Client: One arginine stands out on this target, a GumN family protein from Methylophilaceae: it sits on a helix and meets aspartates from a 64-residue minibinder.

The target is: MSLTSYSISLTARWLLGLSLLAGVSAQAADRPLLWQLQAPGGKVSYLFGTVHTDDARVNDFAPAVLTALGEVDVFMMETLPPKDQGVYLNPDQQLQELLTASELEQVRALAEVHAIGNMAMQMKPWLLAVVFDLPRPQGPYTQDIQLYAKARDLGRDVKGLETAEEHFGLLDSLSQQEQLGMLRAVLKRSQRDKERDYEMLVKAYLKGDPARIADIDTRMTGNLLPPALWAKLRVKLLDDRNDLMAPRIDAEAREKSVFVAVGAAHLAGKRGLLAQLQQAGYKLKRLK

The starting binder is: MRYINSAGLQIVIIILLAKNIKDTAGTDEGKRLKEFRKDYFNDYYIDILRDNGNDETVKIIKEL

In silico complex, binder last:
């Protein structure tokens, strides 16, 4: 009767040993970008950093993330999903008249990869640049979509930190020539180079290093823009948006418990959301 | 460009995909675009589209 117990115990130790070694390596590399925010009045909220990819490795939320979402009254994201296509399209645009034949061939190929097809000819060039800078789609889900859906299923109030015009308006305000410059810069990059850059970003995300994520993300975007344009946009795309979002987080979080999901690049730095909320009197605690 | 909300971008792609499949029905392009349906025309996105006033897109998706 005892022989079965001894065999099971030895096998369990071997499997547990392998699992512990893999678990220790994964645990050392993987920490959620999740902070508890305690308001001066004592309300408890959460700030979560996302990465805007469909990579399955980032879409497996740590249990603490889902627990935190279940404890709040309000879910906040950068902006609500839009209902008006006009921000994205220019139906009077003749993209085939603005690009060379070689550039058009590249646009058509990338449009096929990204599920756009011939609609690309009516899309604004800045939006094409944003889409085509992404790696080949791997799956249907991103973190903020899944969190939105989970918050909805829990019956949480859902709010955007920015209006659609606040969120998209900076890129949409660029001249046609500036937008085409963005598109052309993206067309010159190989799919392999885009995928390499995104792999670096995913690895930094899985290590849970918000400063490194911000550094990588900033360099990748800066590589796609003329230096003078990038110098202007960098401050406006991150720092000025943080100055807008932090007071709106504070206003909500003083009244209710909030789960805030924003791109991880917004977290670190002197004008980052972590620093601004700390300066507003919040006590910050990084969760596991 | 990771400064743009991925939820907003993904919904734009889905809205445009639904319209494009409808507008290209019976063509080789339409057949290729339909291969994305299993990834993008799921209950998650249908619910988000309804929540945000995209009822026309939901109708198109259900017909596809």
């Amino acid at each position: 009767m005892s022989l079965t117990s001894y065999s099971i115990s030895l096998t369990a130790r071997w499997l547990l040993g392998l699992s512990l070694l893999a678990g220790v390596s994964a645990q050392a590399a993987d920490r959620p970008l999740l902070w508890q925010l305690q308001a001066p009045g004592g309300k408890v909220s959460y700030l979560f950093g996302t990465v805007h990819t469909d990579d399955a490795r980032v879409n497996d939320f740590a249990p603490a993330v889902l627990t935190a979402l279940g404890e709040v009254d309000v879910f906040m994201m950068e902006t609500l999903p839009p209902k008006d296509q006009g921000v994205y399209l220019n139906p009077d645009q003749q993209l085939q008249e603005l690009l060379t034949a070689s550039e058009l061939e590249q646009v058509r190929a990338l449009a096929e990869v990204h599920a756009i097809g011939n609609m690309a000819m009516q899309m604004k060039p800045w939006l094409l640049a944003v889409v085509f800078d992404l790696p080949r789609p791997q799956g249907p889900y991103t973190q903020d979509i899944q969190l939105y859906a989970k918050a909805r299923d829990l019956g949480r109030d859902v709010k955007g930190l920015e209006t659609a015009e606040e969120h998209f308006g900076l890129l949409d305000s660029l001249s046609q020539q500036e937008q085409l410059g963005m598109l052309r810069a993206v067309l010159k990059r190989s799919q392999r180079d885009k995928e390499r850059d995104y792999e670096m970003l995913v690895k930094a995300y899985l290590k849970g290093d918000p400063a490194r994520i911000a550094d990588i993300d900033t360099r990748m975007t800066g590589n796609l823009l003329p230096p003078a344009l990038w110098a202007k946009l960098r401050v406006k795309l991150l720092d000025d948006r943080n100055d807008l979002m932090a007071p709106r987080i504070d206003a909500e979080a003083r009244e209710k418990s909030v789960f805030v999901a924003v791109g991880a690049a917004h977290l670190a730095g002197k004008r980052g959301l972590l620093a601004q909320l700390q300066q507003a009197g919040y006590k910050l605690k990084r969760l596991k | 460009m990771r400064y743009i909300n991925s939820a907003g971008l993904q919904i734009v792609i889905i809205i445009l995909l639904a319209k494009n499949i409808k507008d290209t029905a019976g063509t080789d392009e339409g057949k290729r675009l339909k291969e994305f349906r299993k990834d993008y025309f799921n209950d998650y996105y249908i619910d988000i589209l309804r929540d945000n006033g995209n009822d026309e897109t939901v109708k198109i998706i259900k017909e596809l």

Consultant: That is the target's Arg152, salt-bridged to binder Asp47 and Asp51. Every structure and binding change here is a computer prediction, not a measurement.

Client: What does V12L, in the binder's first helix, do?

Consultant: Predicted affinity is about the same, so the start remains the working design. Leucine keeps valine's contact with target Tyr88 and also reaches Leu127, while binder Ser6 loses contact with target Thr142. The extra reach brings no net benefit.

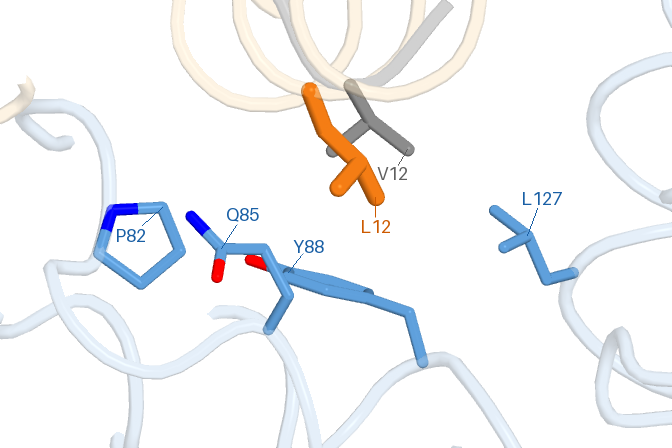
V12L near Tyr88 and Leu127, with the old side chain gray, the new one orange and target residues blue. Here and below, any dashes link polar atoms that lie close in one sampled model; the discussion ignores those that don't recur across predictions.

Client: And Y40S, in the second helix?

Consultant: It leaves predicted affinity essentially unchanged, and Tyr40 stays. The ring only grazes target Ala115 and Pro137, and serine makes no lasting contact, so there is probably little to lose.

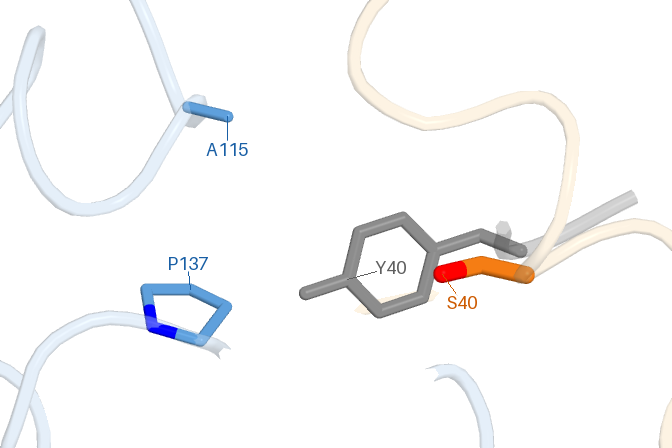
Y40S beside target Ala115 and Pro137.

Client: What about M1E, in the N-terminal loop?

Consultant: Predicted affinity is lower, so Met1 stays. Methionine rests against target Val130, Met182, Thr221 and Leu224, with a backbone hydrogen bond to Asp133. Glutamate loses these and lies near target Asp217, apparently trading hydrophobic packing for repulsion between like charges.

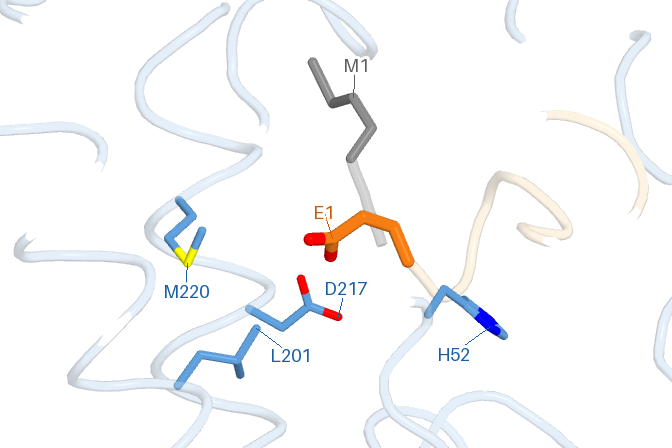
M1E, with the old binder laid onto the new pose, near target Leu201, Asp217 and Met220.

Client: How does Y44E+N54Q fare, in the third helix and the loop after it?

Consultant: The pair has higher predicted affinity and becomes the working design. Tyr44 lies against target Tyr141 and Ala149; glutamate keeps the Ala149 contact and hydrogen-bonds to Tyr141. Asn54 only brushes target Pro82 and Lys83, whereas the longer glutamine hydrogen-bonds to Pro82's backbone. Either new bond could help, but this round cannot separate them.

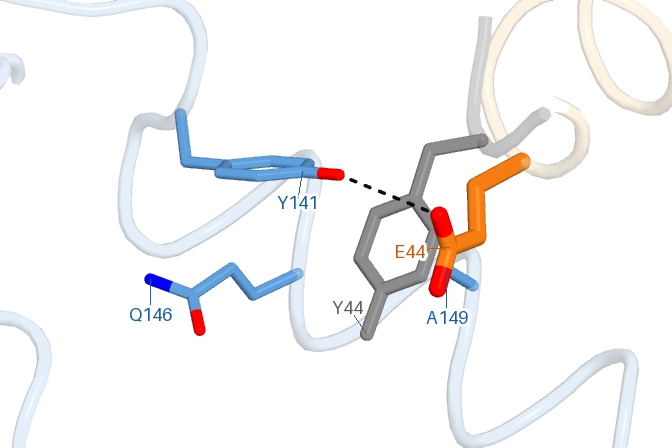
Y44E with target Tyr141, Gln146 and Ala149.

Client: What happens with D39P, in the second helix?

Consultant: Predicted affinity is higher, and Pro39 joins the working design. Both side chains contact target Pro140. Elsewhere, binder Leu17 gains target Ile116, while binder Gln10 loses its hydrogen bond to Pro140's backbone. Proline restricts the backbone and may adjust how the helices sit, but the contacts give no clear explanation.

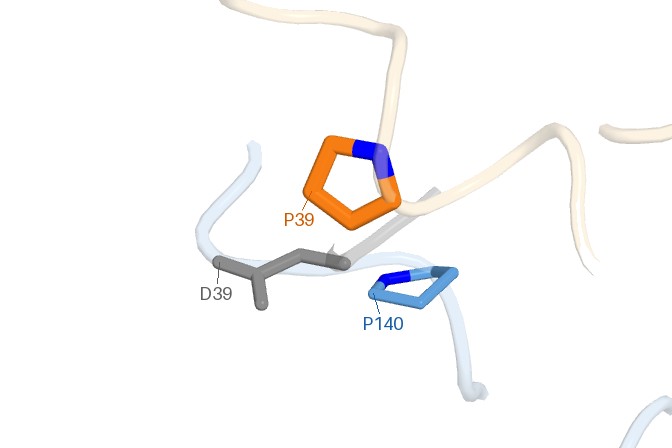
D39P next to target Pro140.

Client: And Y3F, back in the N-terminal loop?

Consultant: There is no real change in predicted affinity, so Tyr3 remains. Removing the hydroxyl costs the hydrogen bond to target Thr218, but phenylalanine still nestles against Asp217, Leu237 and Leu238. That suggests the hydroxyl is dispensable when the ring is present.

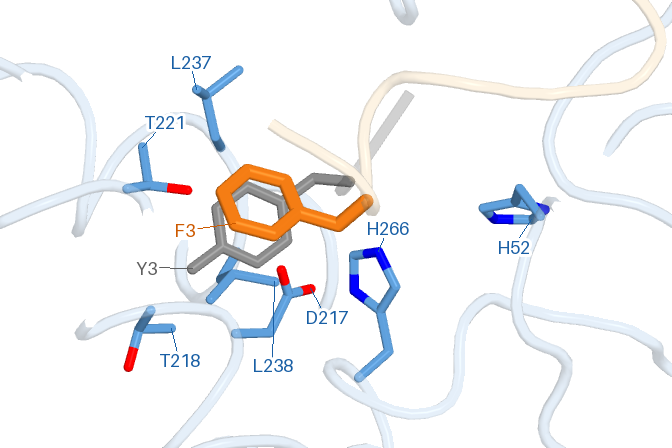
Y3F among target Asp217, Thr218, Leu237 and Leu238.

Client: What comes of L17M, in the first helix?

Consultant: Predicted affinity holds level, and the working design keeps Leu17. Both residues touch target Ile116 and Met119, so this patch seems to accept either medium-sized hydrophobic side chain.

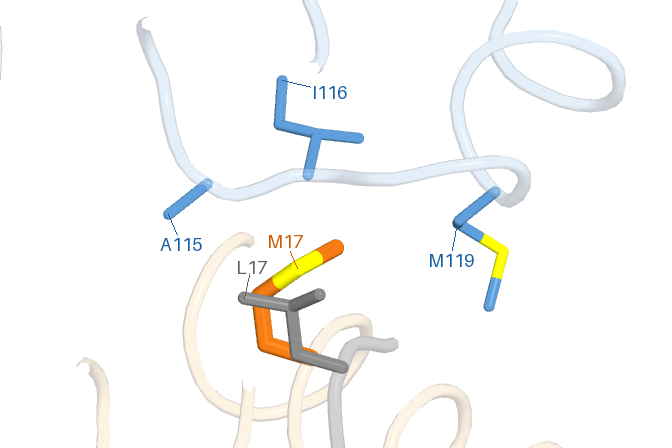
L17M near target Ala115, Ile116 and Met119.

Client: What about V12Y+P39W, across the first and second helices?

Consultant: Predicted affinity is far lower, and neither mutation is kept. In the working design, Val12 fits against target Pro82 and Tyr88, and Pro39 against target Pro140. The variant cannot be placed reliably on the target, so its contacts are unknown. The large rings may crowd the interface, but either mutation or both could be responsible.

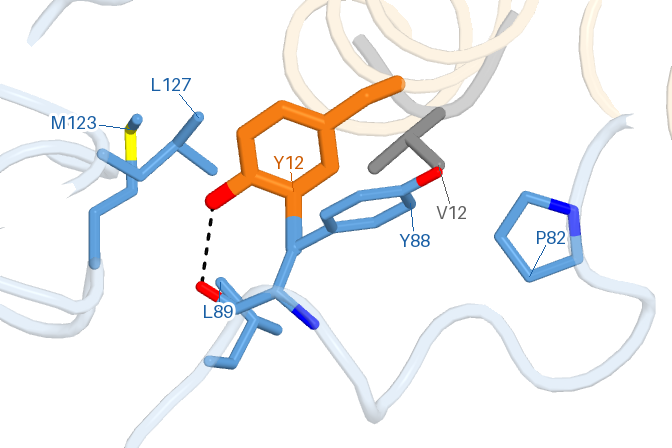
V12Y with target Pro82, Tyr88, Leu89, Met123 and Leu127.

Client: And L17Y+D51W, in the first and third helices?

Consultant: This pair also gives far lower predicted affinity and is dropped. Tyr17 loses leucine's packing with target Ile116 and Met119 and scarcely reaches Ala115. Trp51 lies against target Tyr148, Ala149 and Arg152, but gives up aspartate's hydrogen bond to Tyr148 and salt bridge to Arg152. The whole binder shifts, so added bulk and lost polar bonds may both contribute.

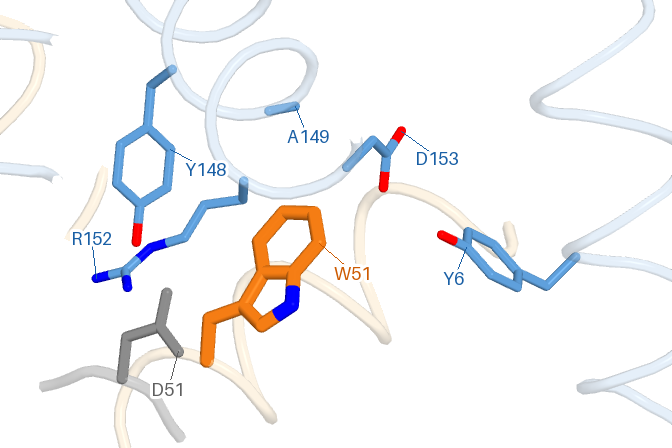
D51W beside target Tyr148, Ala149 and Arg152.

Client: How about E44T+D51I, both in the third helix?

Consultant: Predicted affinity comes out lower, so the working design stands. Thr44 still touches target Tyr141 but loses the hydrogen bond to it and the contact with Ala149. Ile51 only skims target Tyr148 and Arg152, with no carboxylate to bond to them. Losing these polar interactions is a plausible cause, though each mutation's share is unknown.

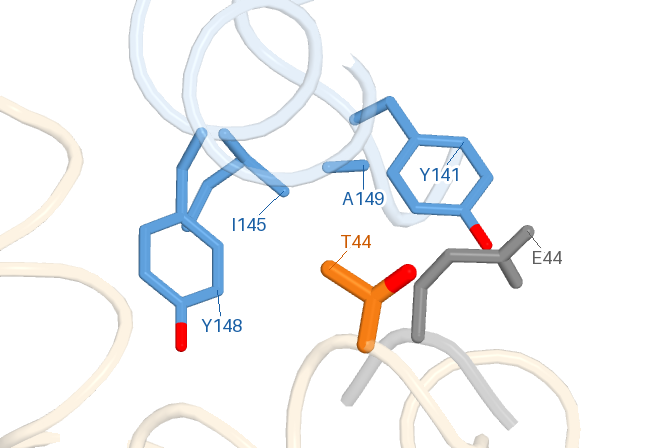
E44T near target Tyr141, Ile145, Tyr148 and Ala149.

Client: What does N20S+L33E do, in the first and second helices?

Consultant: It lowers predicted affinity and is set aside. Ser20 touches target Met119, as asparagine does. Leu33 covers target Ala115, Ile116 and Gly117, while glutamate offers only a hydrogen bond to Gly117's backbone. Binder Arg2 also ends up near the similarly charged target Arg189. Lost hydrophobic cover may matter, but neither mutation is tested alone.

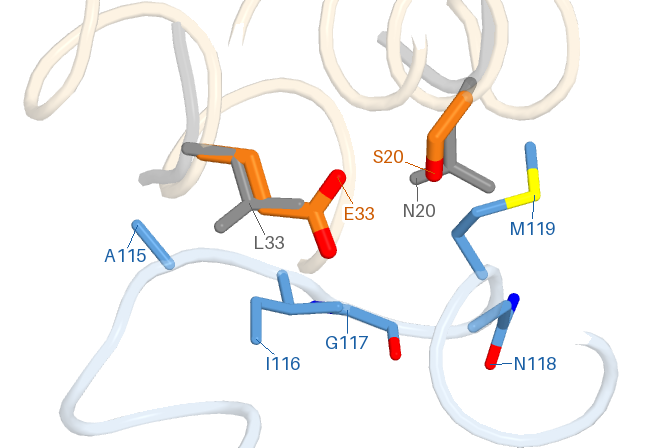
L33E and N20S along target Ala115 to Met119.

Client: And N20Y by itself?

Consultant: Predicted affinity is higher, and Tyr20 enters the working design. Where asparagine packs only against target Met119, tyrosine spans Asn118 and Met119, and binder Ile13 gains contact with target Leu127. The broad ring probably helps by covering more of this surface.

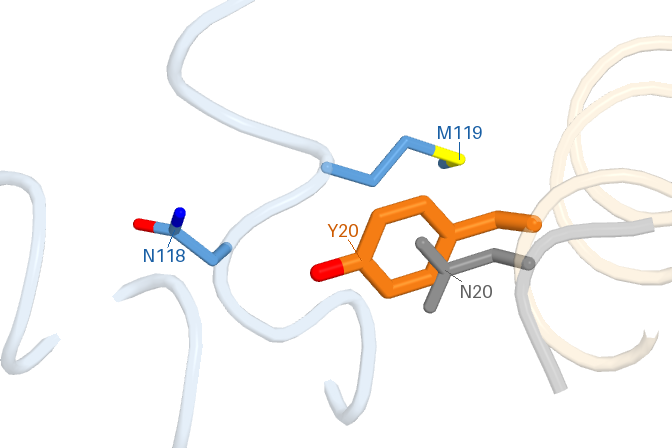
N20Y beside target Asn118 and Met119.

Client: What follows from D47A, in the third helix?

Consultant: Predicted affinity hardly moves, and Asp47 is retained. Alanine still touches target Arg152 but cannot form the salt bridge. That bridge appears expendable, perhaps because binder Asp51 still pairs with the arginine.

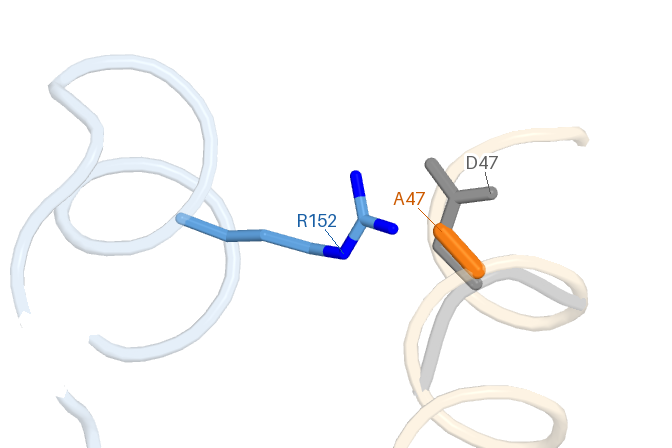
D47A next to target Arg152.

Client: And N42M, in the loop before that helix?

Consultant: The result is similar predicted affinity, so Asn42 stays. Methionine replaces a hydrogen bond to target Tyr141 with packing against Pro140 and Tyr141, and binder Glu44 loses its own bond to that tyrosine. The gains and losses may cancel.

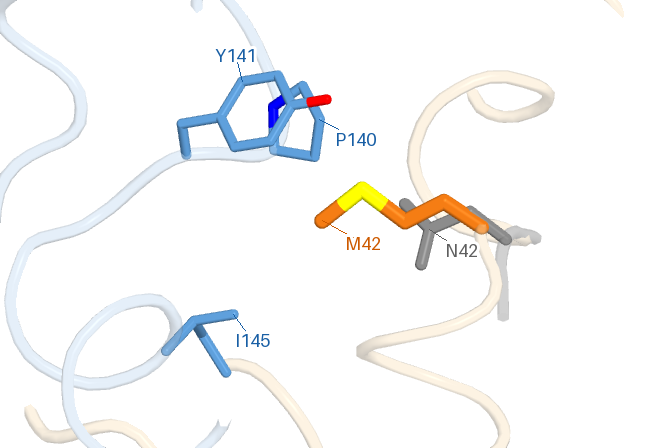
N42M with target Pro140, Tyr141 and Ile145.

Client: Which design is best overall?

Consultant: The one carrying N20Y+D39P+Y44E+N54Q. Its predicted affinity is far higher than the start's, and its interface is modelled with confidence.

Its sequence is: MRYINSAGLQIVIIILLAKYIKDTAGTDEGKRLKEFRKPYFNDEYIDILRDNGQDETVKIIKEL

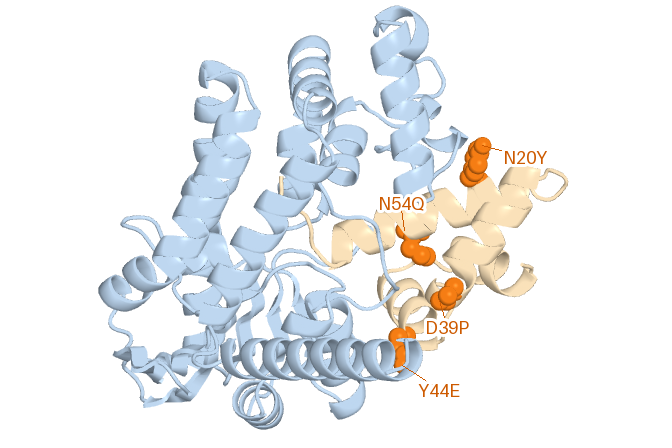
The whole final complex, with the target pale blue, the binder pale orange and side chains that differ from the start as orange spheres.

Client: So what does this target want from a binder?

Consultant: The predictions favor hydrophobic contact from the binder's N-terminal loop: methionine at position 1 against target Val130 and Met182, and tyrosine or phenylalanine at 3 against target Leu237. In the first helix, they accept valine or leucine at 12 and leucine or methionine at 17, and prefer tyrosine at 20, over target Asn118 and Met119. In the second, they favor proline at 39 and probably leucine at 33.

Around the third helix, they lean toward polar partners: Glu44 for target Tyr141, Asp51 for target Tyr148 and Arg152, and Gln54 for the target backbone near Pro82. That evidence comes from paired mutations, so each preference is tentative.

They argue against glutamate at position 1, near target Asp217. With less certainty about the individual positions, they also disfavor large aromatics at 12, 17, 39 and 51, a charge at 33, and giving up the carboxylates at 44 and 51 together.